Substitutions in a minibinder against an actinomycete heme-binding protein

The starting design is a 76-residue, three-helix minibinder: SLSPLERVEAAEEALRALREAVEEYFYRKNAPDADGDGEEELEVRLKDPDFVAFNRAYFEIMIPLFAARNRLKRQQ

Its target is a heme-binding protein from Actinomycetes, or possibly one domain of it: MSTSVTPLTSHDADLLVVAAHRAAETADVKVSVTVLDAGGHLLAFRRDDRAVLISGETSTRKAYTALQLDAPTADLVDAVRPGGPFHTLPTALDRPLLFIAGGVPLHRDGRLIGAIGVGGGAPEQDHQFARAAVEALG

Computed backbone of the complex, before any changes:
């Protein structure tokens, strides 16, 4: 019997984007939402018309960071402190990591299948919107 | 004996200690007075092209190692 896991689909990614935006709308917060597959490729993105433009880039970098480290970026804020494993990461990678809450990895059957990132609100809000989307997809 | 999580954490610490030793080398190279260790001197070390190359290799290892640690913690 195969142990492979079904990849995150573009349809799933669309549902995640809608759910994250709905959570942000309920809080009256304007956000950008990015969904990446397991390989780090873009599956879906939407910026609210009134979200600040940088939020598109930050939502993508948060998703990428959560994917690369397989943890919510909310749990990673201390990794860049002096003495931490990432404190010398000023531009070591082509796609820099962003250690700000709002990125959440996506799992299916215990395996990493992608990540979602939310930018534009306060970091704690962005994390909550990302979590709400993951819970809505079920 | 160490659990799988403890082994990965030990490897992470060893790799970080290696980076610190390499940082110390480049610190001494670029600030010959051994008493200096300010933010400006750290920035000078980080711009040395040999350190930049080392630092890229360090993250190629540290990122998947740190991800493995997170997976093991989740499985507990």
């Amino acid at each position: 019997m195969s142990t492979s896991v079904t990849p995150l689909t573009s349809h799933d990614a669309d549902l995640l984007v809608v759910a994250a935006h709905r959570a942000a709308e309920t809080a009256d917060v304007k956000v950008s939402v990015t969904v990446l597959d397991a390989g780090g490729h873009l599956l879906a993105f939407r910026r609210d018309d009134r979200a600040v433009l940088i939020s598109g880039e930050t939502s993508t970098r948060k998703a990428y960071t959560a994917l690369q480290l397989d943890a919510p970026t909310a749990d990673l804020v201390d990794a860049v402190r002096p003495g931490g494993p990432f404190h010398t990461l000023p531009t070591a990678l082509d796609r820099p990591l962003l250690f700000i809450a709002g990125g959440v990895p996506l799992h299916r059957d215990g395996r990493l299948i992608g990540a979602i990132g939310v930018g534009g609100g306060a970091p704690e809000q962005d994390h909550q919107f990302a979590r709400a989307a993951v819970e809505a997809l079920g | 004996s160490l659990s799988p999580l403890e082994r990965v954490e030990a490897a992470e610490e060893a790799l970080r200690a290696l980076r610190e030793a390499v940082e110390e080398y480049f610190y001494r190279k670029n600030a010959p007075d051994a008493d200096g260790d300010g933010e400006e001197e750290l920035e000078v070390r980080l711009k040395d092209p040999d350190f930049v190359a080392f630092n890229r290799a360090y993250f190629e290892i540290m990122i998947p190692l740190f991800a493995a640690r997170n997976r093991l913690k989740r499985q507990q």

All structures and binding outcomes here are computed, not measured. Target residues are labelled as such, and all others belong to the binder.

Helix 3 forms most of the interface. Its Phe59, Met62, Ile63, Phe66 and Ala67 cover a largely nonpolar surface that includes target Leu69, Leu76, Pro85, Phe86 and Leu89. At one end, Asn70 hydrogen-bonds to the backbone of target Leu69, and Arg74 engages target Asp70 and His107. From helix 1, Arg16, Arg19 and Glu23 hydrogen-bond to the target loop around Gly83 to His87. Each variant is built on, and compared with, the best design so far, called the incumbent.

Variant 1. The Phe59Trp substitution is predicted to reduce affinity for the target. Phe59 nestles among target Phe86, Thr88, Leu89 and Ala92. The larger indole may fit poorly with its present neighbours, but the variant cannot be placed reliably, so its contacts are unknown. Phe59 stays.

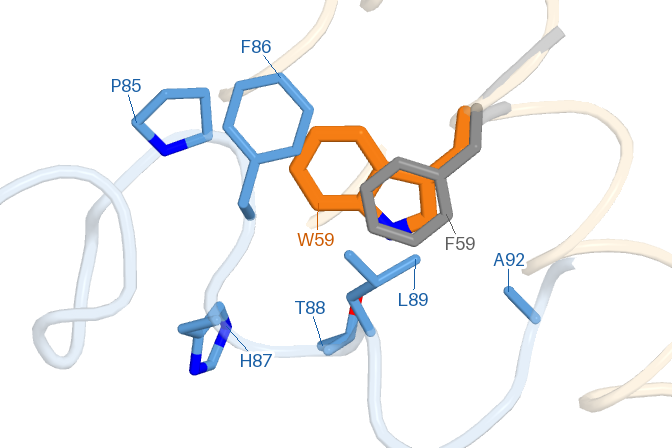
Phe59Trp overlaid on the earlier pose near target Phe86, Thr88, Leu89 and Ala92, with the old side chain gray, the new one orange and target residues blue. In every panel, a dashed line is a polar contact in that particular model; the text counts only contacts that most of the models share.

Variant 2. As for Met62Phe, the modelled design binds about as tightly as the incumbent. The ring touches target Pro85 and Phe86, as methionine does. Arg56 gains a salt bridge to target Asp94, while Tyr58, Ile63 and Phe66 lose contacts with target Pro85 or Phe86. These shifts may cancel, and the substitution is not kept.

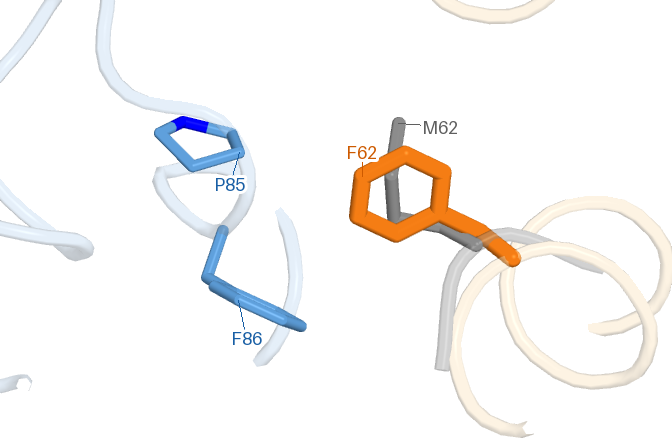
Met62Phe beside target Pro85 and Phe86.

Variant 3. For Arg16Lys/Leu46Val/Arg71Glu, predicted binding is lower. In the incumbent, Arg16 hydrogen-bonds to the backbone of target Gly83, Leu46 on helix 2 rests against target Thr88, and Arg71 on helix 3 grazes target Asp70. Shorter reach or charge repulsion could hurt, but without a dependable pose the cause stays open. None is kept.

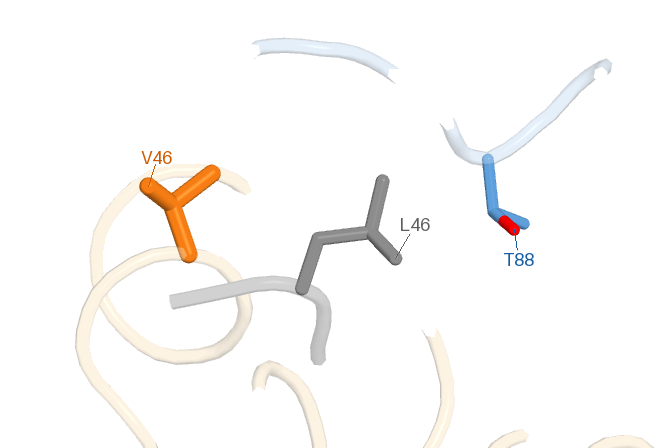
Leu46Val overlaid on the earlier pose beside target Thr88.

Variant 4. With Arg16Met/Gly38Pro/Ala68Leu, the predicted hold on the target tightens greatly. Position 16 gives up its hydrogen bond to target Gly83 and lies against target Gly84 and Pro85. Pro38, in a loop, and Leu68, on helix 3, make no lasting target contact, though proline may stiffen the loop. Arg56 and Phe59 now reach target Leu93, and Arg19 bonds to the backbone of target His87, while Asn55 loses its bonds to target Thr88. The credit cannot be divided, and all three substitutions enter the new incumbent.

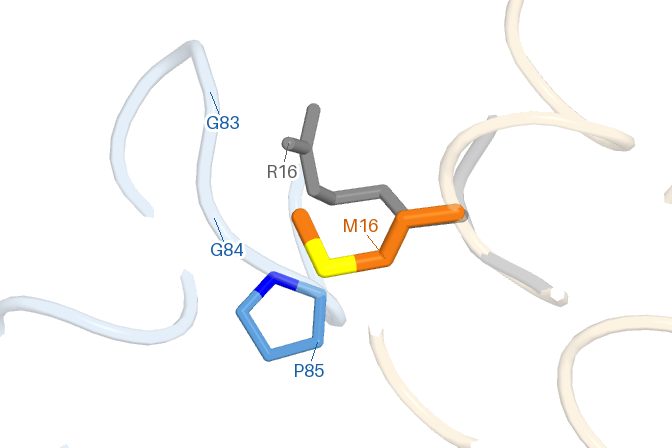
Arg16Met beside target Gly83, Gly84 and Pro85.

Variant 5. The short version for Glu12Met is that better binding is predicted. Neither side chain at this helix 1 position steadily touches the target, so contacts do not explain the gain. Met12 is carried forward.

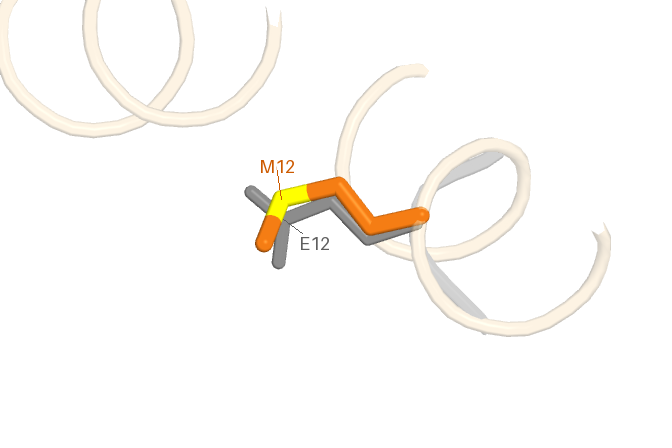
Glu12Met, with no target residue close enough to draw.

Variant 6. The Phe59Ile/Glu60Lys/Arg71Lys substitutions are predicted to reduce affinity sharply. Ile59 keeps target Phe86 and Leu89 but loses target Thr88, Ala92 and Leu93. Glu60 lies against target Leu93 and forms a salt bridge with target Arg95, whereas lysine does neither. Position 71 stays marginal. Both the smaller side chain at 59 and the charge reversal at 60 are plausible causes, and the incumbent stands.

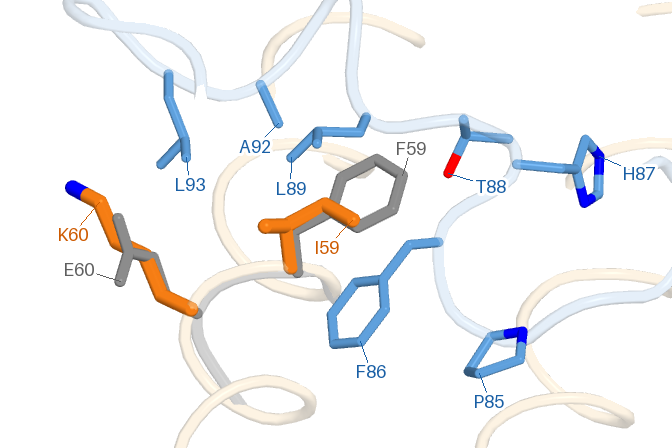
Phe59Ile/Glu60Lys near target Phe86, Thr88, Leu89, Ala92 and Leu93.

Variant 7. As for Leu42Arg, the design is expected to bind much like the incumbent. Leucine on helix 2 touches target Thr88, while arginine finds no steady partner, which suggests this contact is dispensable. Leu42 stays.

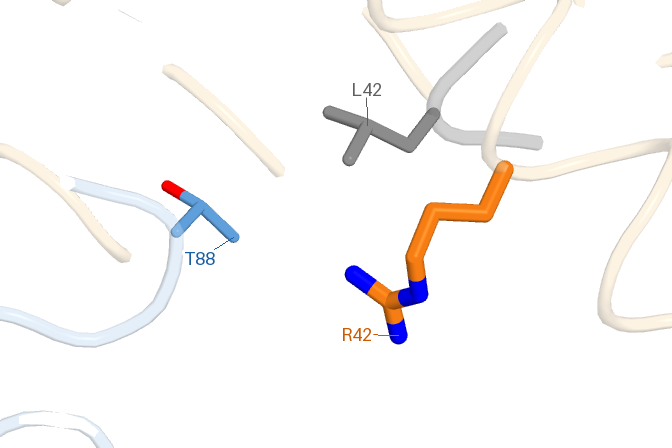
Leu42Arg near target Thr88.

Variant 8. For Met62Phe on the current incumbent, computed binding is far lower. The ring again meets target Pro85 and Phe86. Asn55 regains its bonds to target Thr88, but Met16 and Tyr58 lose contacts with target Pro85, and Arg19 loses its backbone bond to target His87. The same substitution is neutral in variant 2, so its effect apparently depends on the surrounding residues. It is not kept.

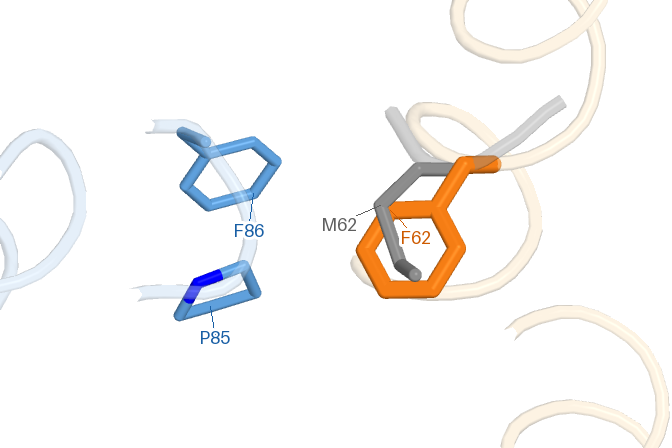
Met62Phe against target Pro85 and Phe86.

Variant 9. With Ala67Trp, the modelled hold loosens greatly. Both side chains touch target Leu69, so the contacts alone give no reason. Alanine may suit a close approach of helix 3 that leaves little room for an indole. Ala67 stays.

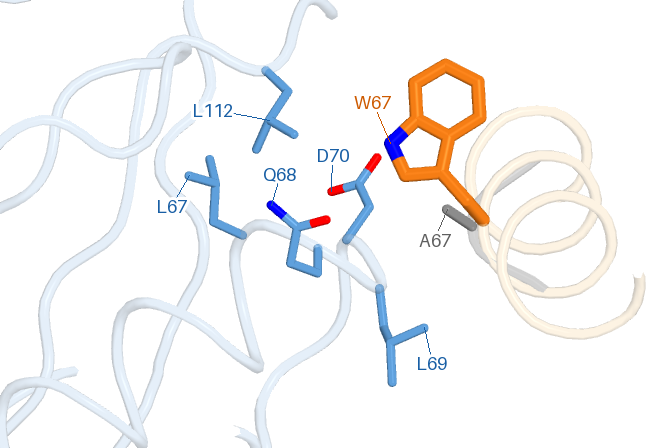
Ala67Trp near target Gln68, Leu69, Asp70 and Leu112.

Variant 10. In short, Asn70Leu gives much worse predicted binding. The asparagine amide hydrogen-bonds to the backbone of target Leu69, which a leucine side chain cannot do. Losing that anchor is a reasonable explanation, although no trustworthy pose emerges to confirm it. Asn70 stays.

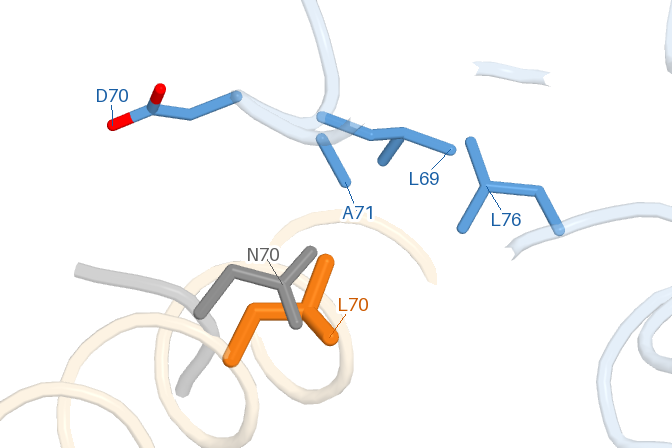
Asn70Leu near target Leu69, Asp70, Ala71 and Leu76.

Variant 11. The Leu42Pro/Asn55Asp/Glu60Asn substitutions are predicted to reduce affinity. Pro42 loses contact with target Thr88 and may distort helix 2, while position 55 on helix 3 only brushes the target before and after. The shorter, uncharged Asn60 gives up the packing against target Leu93 and the salt bridge to target Arg95. Any of these could contribute, and none is kept.

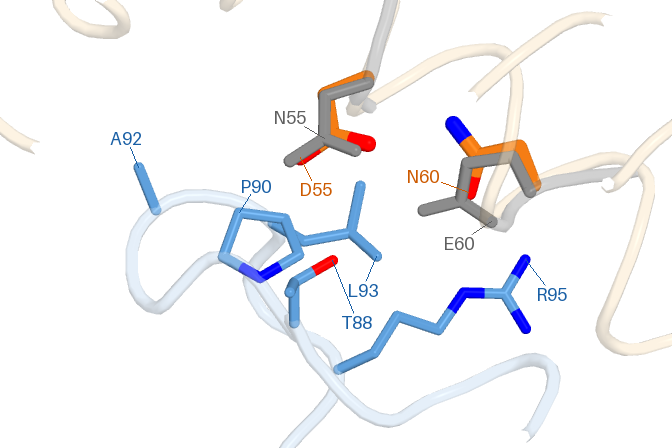
Asn55Asp/Glu60Asn near target Thr88, Ala92, Leu93 and Arg95.

Variant 12. As for Arg45Leu/Phe59Trp/Met62Phe, the design is predicted to bind more tightly. Trp59 keeps all of phenylalanine's partners and adds a hydrogen bond to target Thr88, something an indole NH can supply. Phe62 keeps target Phe86 but leaves target Pro85, and Leu45 on helix 2 skims target His87 and Thr88, where arginine has no steady contact. Glu23 gains a bond to target His87, Pro38 meets target Pro82, and Arg19 switches from target His87 and Thr88 to the backbone of target Pro85. Neither aromatic substitution helps alone on earlier incumbents, so they may depend on each other, on Leu45 or on previous changes. All three are carried forward.

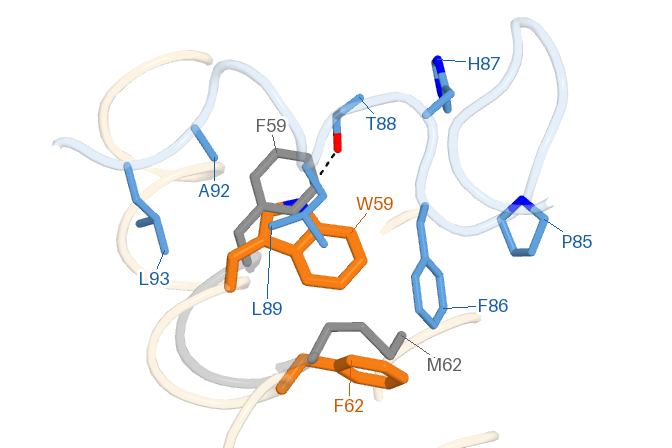
Phe59Trp/Met62Phe near target Pro85, Phe86, Thr88, Leu89 and Leu93.

Variant 13. For Arg56Lys/Glu60Lys/Arg71Gln, all on helix 3, expected binding is lower. Lys56 gains a salt bridge to target Asp94, but Lys60 loses the one to target Arg95, and Trp59 slips off target Leu93. Position 71 remains peripheral. A positive charge near target Arg95 is a likely liability, and the incumbent stands.

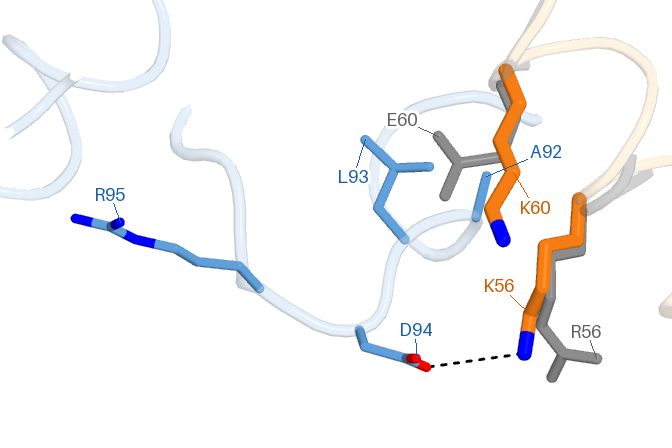
Arg56Lys/Glu60Lys near target Leu93, Asp94 and Arg95.

Variant 14. With Arg71Gln alone, the predicted hold is essentially unchanged. Both side chains only graze target Asp70 and Gly110, so the positive charge seems to add little. Arg71 stays.

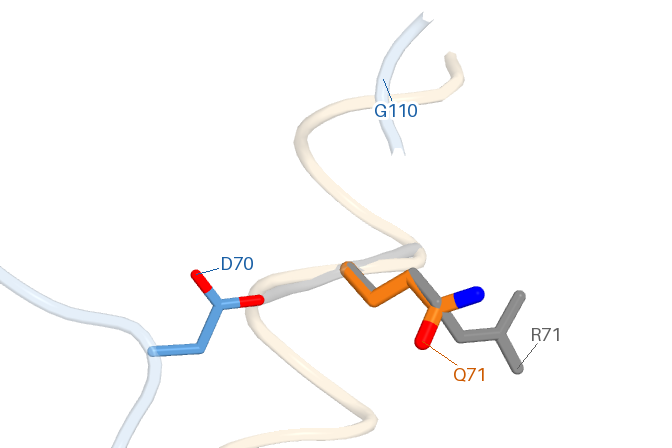
Arg71Gln near target Asp70 and Gly110.

Variant 15. The short version for Arg56Lys alone is that little change in binding is expected. Lysine settles against target Leu93, which arginine merely brushes, and it is not kept. With both of its companions neutral on their own, Glu60Lys becomes the probable cause of the loss in variant 13.

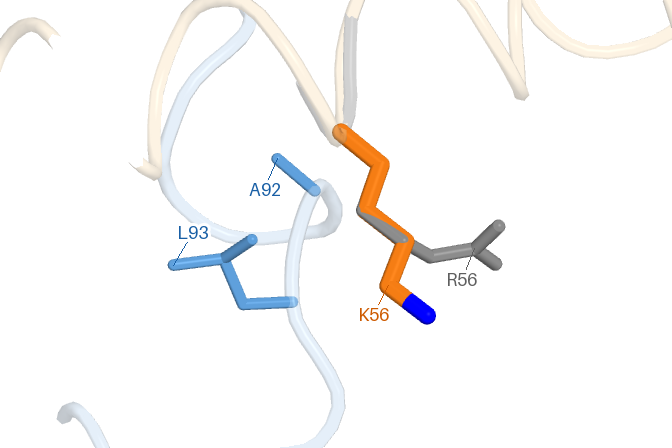
Arg56Lys beside target Ala92 and Leu93.

Variant 16. The Glu23Asn/Glu60Val/Arg74Val substitutions are predicted to reduce affinity severely. Asn23 loses the hydrogen bond to target His87, Val60 loses the salt bridge to target Arg95, and Val74 reaches neither target Asp70 nor target His107. Arg71 takes up a salt bridge with target Asp70, apparently too little to replace these polar links. Their separate costs are unknown, and the incumbent stands.

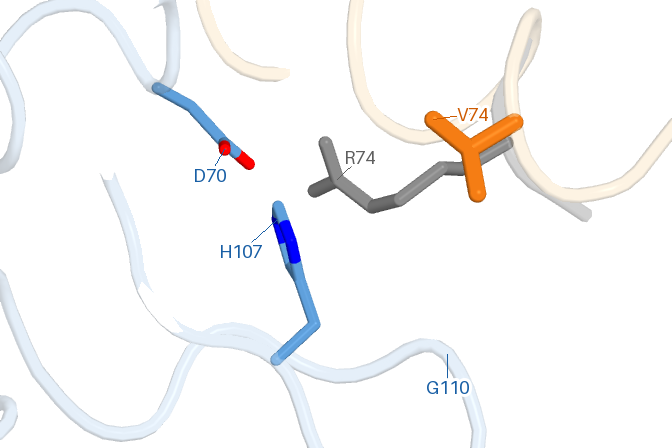
Arg74Val near target Asp70, His107 and Gly110.

Variant 17. As for Glu41Ala, the modelled design binds about as well as the incumbent. This helix 2 glutamate has only a glancing contact with target His87, and alanine has none that persists, so there seems little to lose. Glu41 stays.

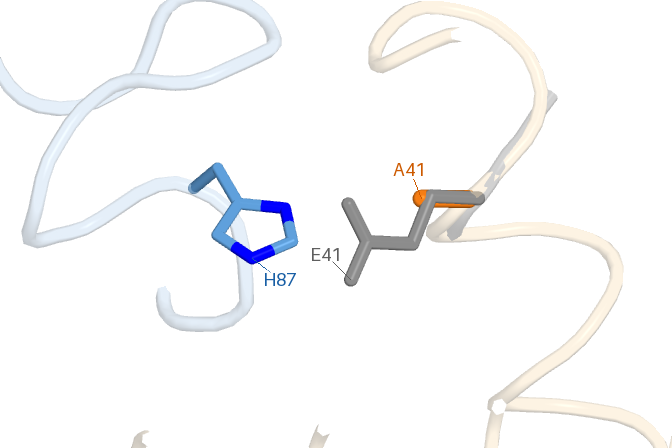
Glu41Ala near target His87.

Variant 18. For Glu23Arg/Glu60Trp/Ile63Leu, predicted binding is far lower. Arg23 loses the hydrogen bond to target His87. Trp60 lies against target Leu93 and Arg95 but cannot form a salt bridge. Leu63 keeps target Leu69 and trades target Gln68 for target Leu89. Packing seems a poor replacement for the glutamates' polar bonds, though the shift at 63 may also matter. None is kept.

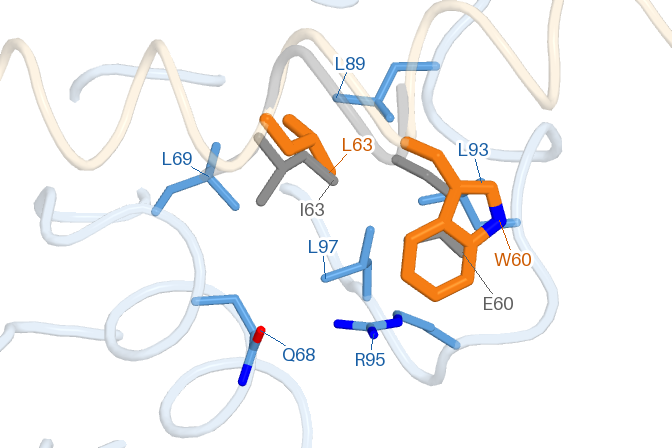
Glu60Trp/Ile63Leu near target Gln68, Leu69, Leu89, Leu93 and Arg95.

Variant 19. With Arg71Ser, the computed hold is about the same. Serine still grazes target Asp70 and loses only a faint touch on target Gly110, consistent with a minor role for this position. The incumbent stands.

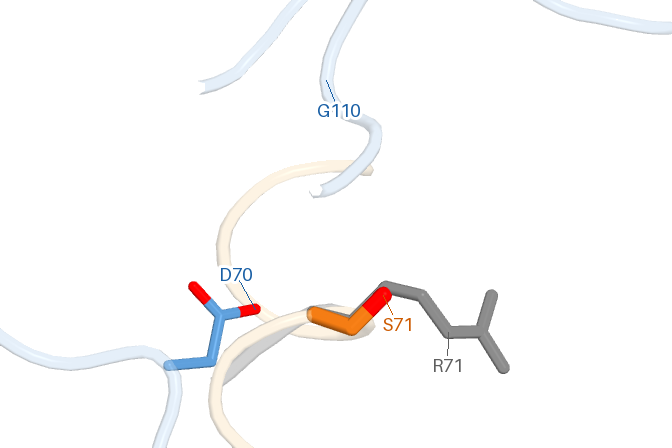
Arg71Ser near target Asp70 and Gly110.

The best design overall is variant 12, which carries Glu12Met/Arg16Met/Gly38Pro/Arg45Leu/Phe59Trp/Met62Phe/Ala68Leu. Its interface is modelled with confidence, and it is predicted to bind far better than the start.

Its sequence is: SLSPLERVEAAMEALMALREAVEEYFYRKNAPDADGDPEEELEVLLKDPDFVAFNRAYWEIFIPLFALRNRLKRQQ

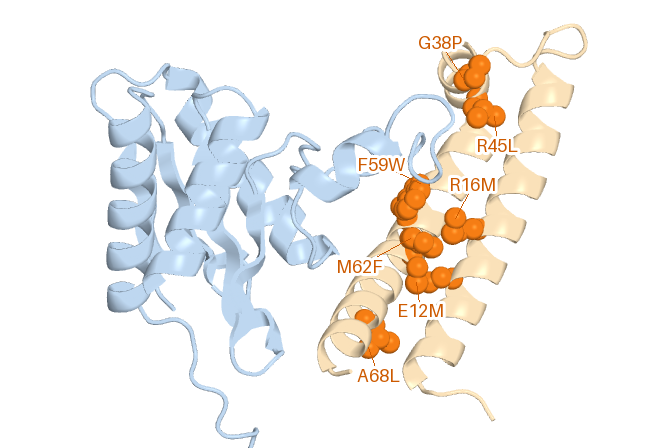
The final complex, with the target pale blue, the binder pale orange and side chains that differ from the start as orange spheres.

The predictions favor a nonpolar face on helix 3, with a large aromatic at 59 spanning target Phe86 to Leu93, and with Ile63, Phe66 and a small Ala67 around target Leu69. Position 62 offers a hydrophobic side chain to target Phe86, but Phe62 and Trp59 appear in an improvement only together and alongside Leu45. Met12 is also favored, as is the group of Met16, Pro38 and Leu68.

Around that core, the predictions favor specific polar partners: Asn70 for the target Leu69 backbone, Glu60 for target Arg95, Glu23 for target His87, and Arg74 for target Asp70 and His107. The evidence for the last three comes from combined substitutions, though every variant that replaces Glu60 fares worse. Positions 41, 42, 56 and 71 tolerate the single substitutions tried. The changes to avoid, by these predictions, are bulk at 67, a smaller aliphatic residue at 59, a nonpolar residue at 70 and loss of the negative charge at 60.